# Shaping a minibinder against ribosomal protein bS20

The target was bS20 from Planctomycetota, a protein of the small ribosomal subunit. Its largely helical site offered nonpolar patches bordered by arginines and lysines.

Target sequence: MTHRPTSAKSLRQNIKRRAGNRTAISRLRTQLKKFAKATEAGNTAAAREELRITVKALDQAAAKSLIKKGTVSRYKSRLTKRLNKLSGAGKETSKAAE

Starting 79-residue minibinder: SSKERQALALSGHAMVNGFDILVEAIRSGSKKEKRRAYRIAKRRKRNIKRIGKRKGLPKEYVDIGIDFLDFVMESLRNQ

All structures and binding changes described here were computed rather than measured. Each step applied substitutions to the baseline, the best design up to that point, and was compared with it.

## The contact faces of binder helices 1 and 3

Step 1 combined R5Q, D63E and F71N, and the binder was predicted to be far looser than the baseline. It could not be placed reliably on the target. Previously, Arg5 had touched target Gly42, Asp63 had paired with target Arg82, and Phe71 had nestled among target Leu58, Ile67, Thr71, Val72 and Tyr75. A small, polar asparagine probably suited that pocket poorly, though its effect was not isolated.

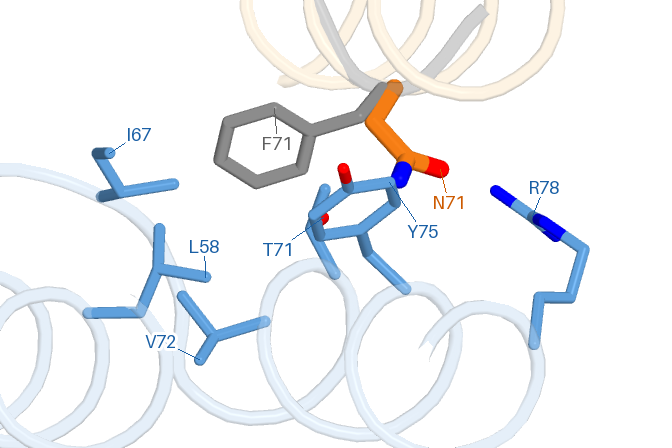
F71N laid onto the earlier pose (old side chain gray, new orange), with target Leu58, Ile67, Thr71, Val72 and Tyr75 in blue. These views use one predicted model apiece and draw its polar contacts as dashes; the description keeps to bonds found in a majority of the models.

After S11A, I26F and E60Q in step 2, predicted affinity was essentially unchanged. The larger Phe26 rested against target Leu66, which isoleucine had only grazed. Binder positions 11 and 60 remained marginal, near target Phe35 and Arg82 respectively. The baseline stood.

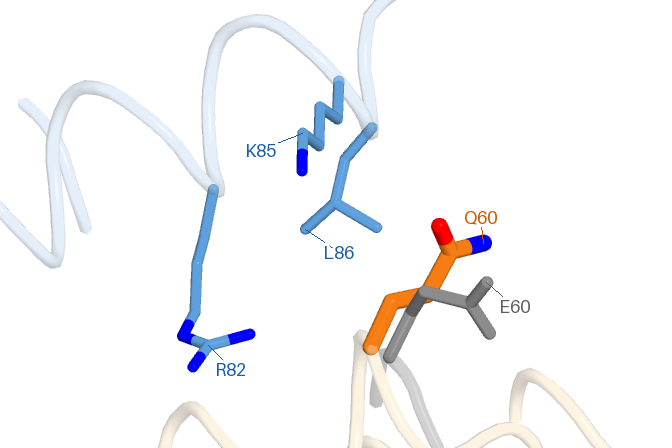
E60Q beside target Arg82, Lys85 and Leu86.

Step 3, F19M with I26N, brought a large predicted affinity loss. Met19 met the same target residues as phenylalanine (Ile25, Leu28, Arg29 and Leu32), while Asn26 gave up only a faint touch on target Leu66. The contacts did not explain the drop, although a flat ring may have filled this patch better than a flexible chain.

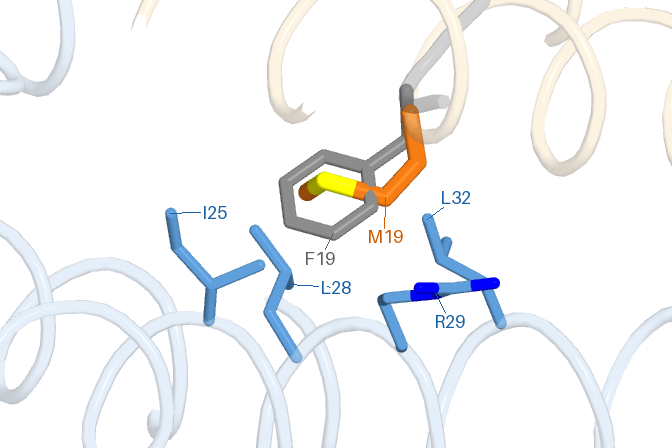
F19M among target Ile25, Leu28, Arg29 and Leu32.

With I64K and F68L in step 4, modelled binding was much weaker. No dependable pose emerged. Ile64 had lain against target Leu51, and Phe68 against target Leu32 and Tyr75. Putting a charge on this nonpolar surface, removing the aromatic ring, or both could have been responsible.

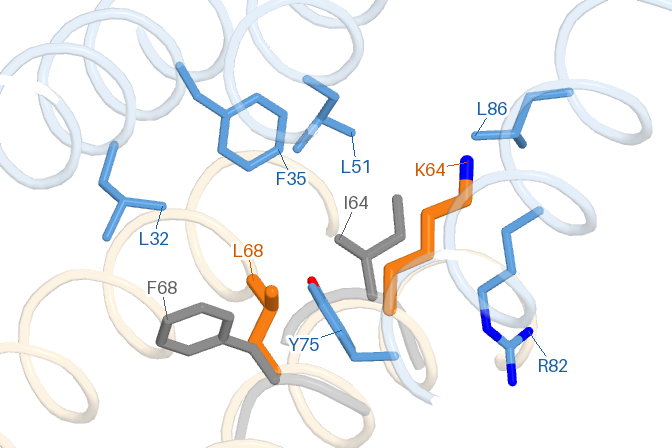
I64K and F68L laid onto the earlier pose, with target Leu32, Leu51 and Tyr75.

Step 5 introduced R5S, I26V and E60T, leaving predicted affinity about the same. Ser5 only brushed target Thr39 and Gly42, Val26 made no lasting contact, and Thr60 leaned on target Lys85. Binder Arg5 therefore seemed dispensable, but the baseline was retained.

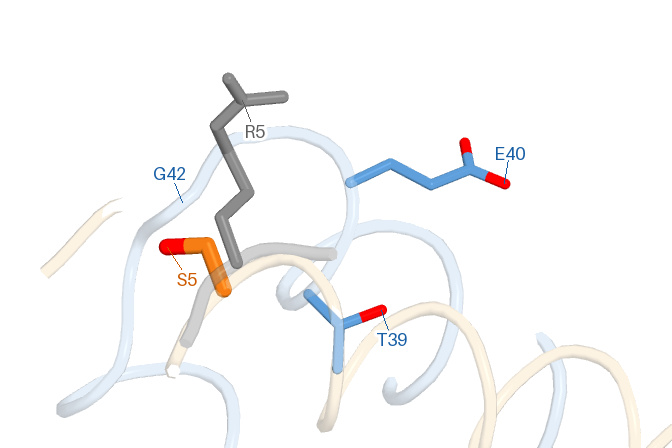
R5S near target Thr39, Glu40 and Gly42.

V16F, D67Q and F68L, in step 6, pointed to a steep loss of computed affinity. The pose was uncertain. Val16 had fitted against target Leu32 and Lys33, where a ring might have been too bulky. Gln67 could not reproduce aspartate's salt bridge to target Arg82, and the binder again lacked Phe68.

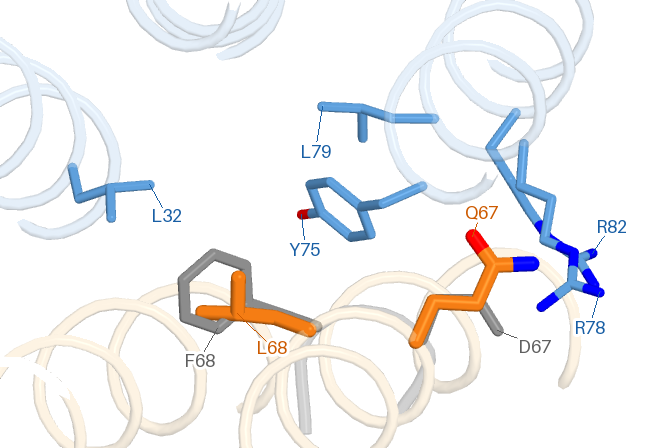
D67Q and F68L with target Leu32, Tyr75, Arg78 and Arg82.

## The ends of helix 3 and the nonpolar center

Step 7 made G12A, E60D and S75D, and the binder was predicted to be tighter than the baseline. Alanine's methyl group settled onto target Phe35 and Ala36, which glycine had scarcely reached. Asp60 formed salt bridges with target Arg82 and Lys85, both only grazed by the longer glutamate. Asp75, replacing a marginal serine, lay against target Ile67 and hydrogen-bonded to the backbone of target Lys68. Any of these could have helped, and all three entered the new baseline.

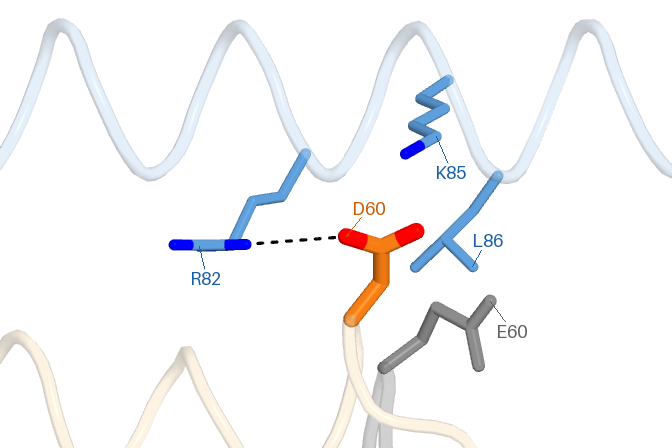
E60D beside target Arg82, Lys85 and Leu86.

Predicted affinity fell sharply after F19Y, Y61L and F68P in step 8. Tyr19 added a hydrogen bond to the backbone of target Ile25 but lost target Leu66. Leu61 could not keep tyrosine's hydrogen bond to target Arg48. Pro68 still touched target Tyr75, but proline lacks a backbone amide hydrogen and may have distorted helix 3. Binder Asp60 also lost its bridge to target Arg82.

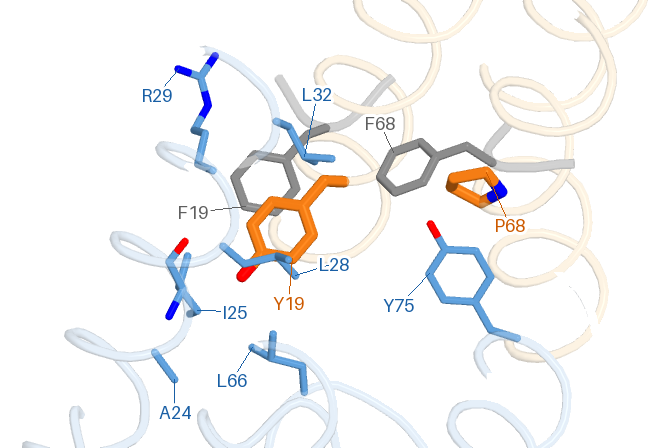
F19Y and F68P with target Ile25, Leu28, Arg29, Leu32, Leu66 and Tyr75.

Step 9, G29Q with E74D, had little predicted effect on affinity. Gln29, in a binder loop, just reached target Arg18. The shorter Asp74 drew away from target Thr71 but preserved the salt bridge to target Arg74, suggesting that either acid would serve. Neither substitution was kept.

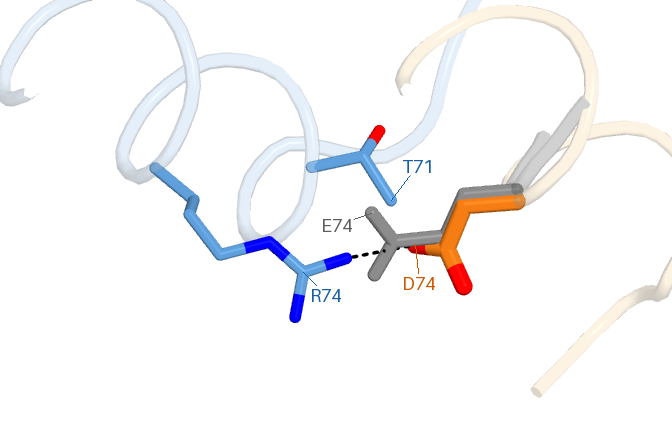
E74D beside target Thr71 and Arg74.

In step 10, F19L, F68N and E74Y gave a binder expected to hold far more loosely. Its placement was unresolved. The substitutions removed the rings that had covered the target's Ile25–Leu32 patch and Tyr75, along with the acid paired with target Arg74, so several causes were plausible.

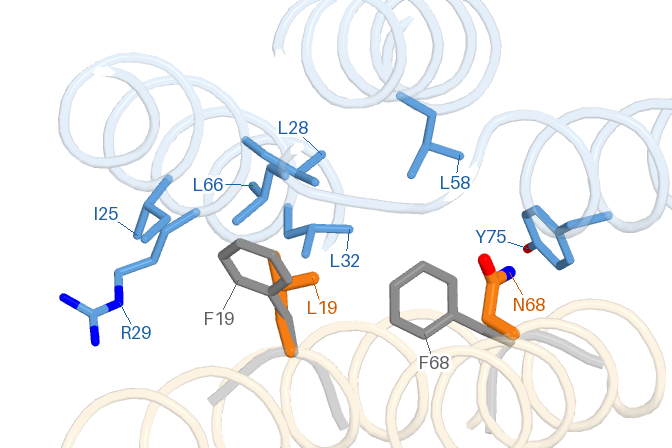
F19L and F68N laid onto the earlier pose, with target Ile25, Leu28, Leu32, Leu66 and Tyr75.

## The target's basic rim and neighboring pockets

After G29Q and D67E in step 11, modelled affinity stayed level. Like aspartate, Glu67 lay against target Tyr75 and bridged to target Arg78 and Arg82, whose flexible side chains probably accommodated the extra length. Gln29 found no steady partner. The baseline was unchanged.

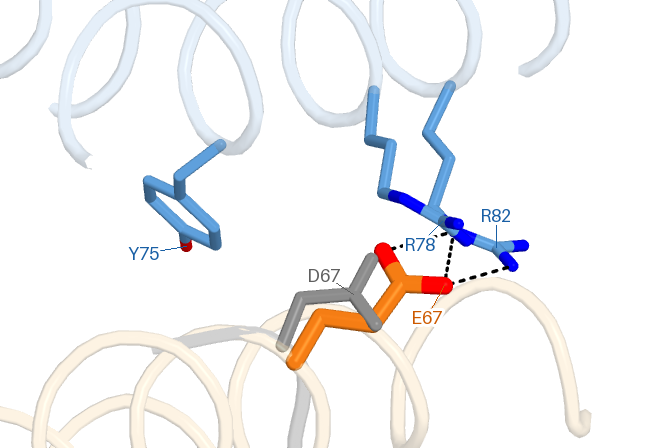
D67E with target Tyr75, Arg78 and Arg82.

Step 12 combined S28R, D60N and D75N, with no appreciable shift in predicted affinity. Binder position 28 remained out of contact. Asn60 traded the salt bridges for a hydrogen bond to target Arg82, while Asn75 kept the backbone bond to target Lys68 and added a hydrogen bond to target Thr71. Short polar groups thus appeared sufficient without a charge, though the baseline kept its aspartates.

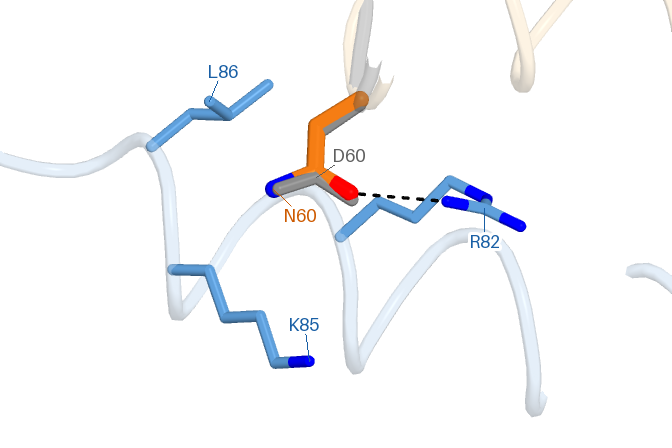
D60N beside target Arg82, Lys85 and Leu86.

M15F, F68L and E74D, in step 13, were predicted to loosen binding greatly. No trustworthy pose was found. Met15 had fitted among target Leu32, Phe35 and Leu51, and Phe68 against target Tyr75. Since E74D had been tolerated earlier, crowding by Phe15 or loss of the Phe68 ring was the likelier cause.

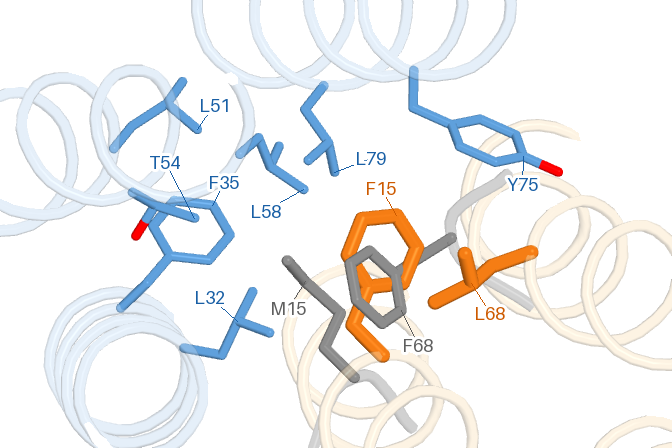
M15F and F68L with target Leu32, Phe35, Leu51 and Tyr75.

Predicted affinity improved after R27Q and F71M in step 14. Gln27 grazed target Ile25, where arginine had made no steady contact. Met71 kept target Thr71, Val72 and Tyr75 but released target Leu58 and Ile67, which binder Phe68 and Leu22 respectively took up. A flexible nonpolar chain may have let its neighbors settle, or shedding a positive charge may have suited this basic target. Both substitutions joined the baseline.

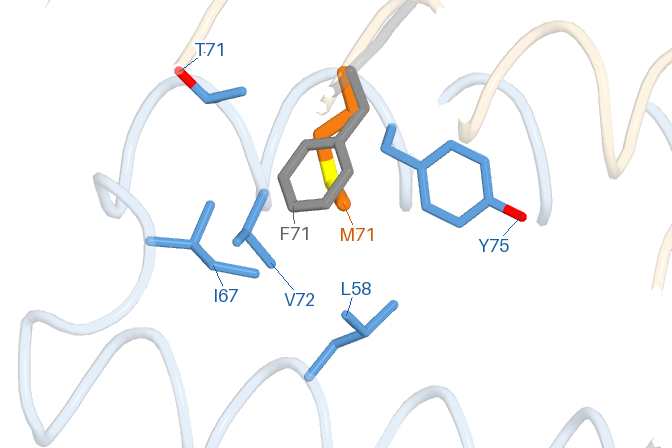
F71M among target Leu58, Ile67, Thr71, Val72 and Tyr75.

Step 15, F19I with D75L, signalled a large predicted affinity loss. Ile19 stayed on the target's Ile25–Leu32 patch but no longer reached target Leu66. Leu75 touched target Ile67 and Thr71, yet its side chain could not hydrogen-bond to the backbone of target Lys68. The packing newly gained by binder Leu22 and Phe68 also vanished. Either substitution could have unsettled the fit.

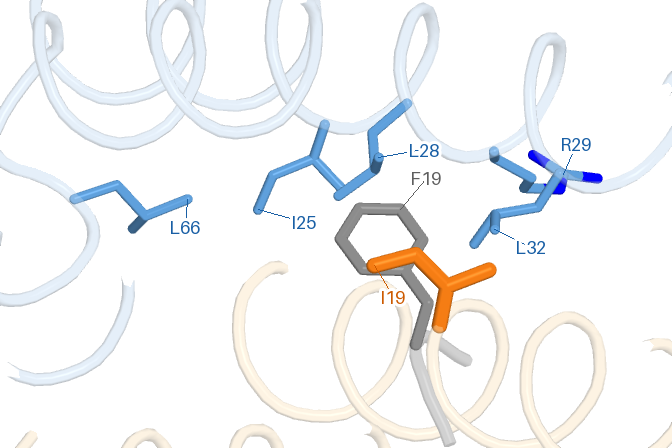
F19I among target Ile25, Leu28, Arg29, Leu32 and Leu66.

With L22F and I26R in step 16, predicted binding was on par with the baseline. Phe22 covered target Leu66 as well as Ile67, and the previously marginal position 26 gained hydrogen bonds to the backbone of target Ser65 and Leu66. Binder Phe68 shifted from target Leu58 to Leu32. The added contacts brought no evident benefit, and neither substitution was adopted.

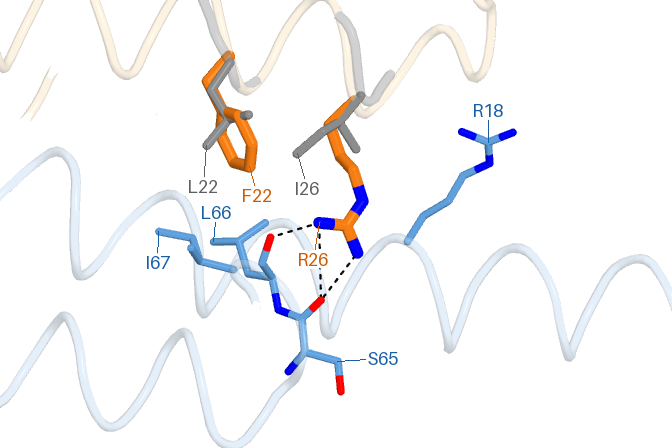
I26R and L22F with target Arg18, Ser65, Leu66 and Ile67.

## The whole interface

The best design came from step 14 and carried G12A, R27Q, E60D, F71M and S75D. It was predicted to bind far better than the starting design, with a confidently modelled interface.

Final sequence: SSKERQALALSAHAMVNGFDILVEAIQSGSKKEKRRAYRIAKRRKRNIKRIGKRKGLPKDYVDIGIDFLDMVMEDLRNQ

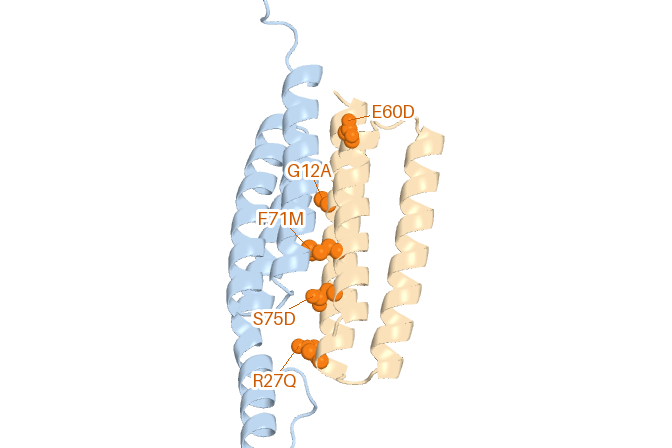
The final complex, with the target pale blue, the binder pale orange and side chains that differ from the start as orange spheres.

The predictions favored a nonpolar center built from two binder helices. On helix 1, Ala12, Met15, Val16 and especially Phe19 covered the target from Ile25 to Ala36. On helix 3, Ile64, Phe68 and Met71 met target Leu51, Leu58, Val72 and Tyr75. Every variant replacing binder Phe19 or Phe68 fared much worse, although each carried other substitutions too.

Around that center, the favored design placed acids at binder positions 20, 63, 67 and 74, facing target Arg29, Arg82 and Arg74, and short polar residues at 60 and 75. Binder positions 5, 26, 28 and 29 appeared more forgiving. Subject to the same caution about combined substitutions, the predictions argued against bulky rings at binder positions 15 and 16, charged or polar groups at 64, 68 and 71, proline within helix 3, and a purely nonpolar side chain at 75.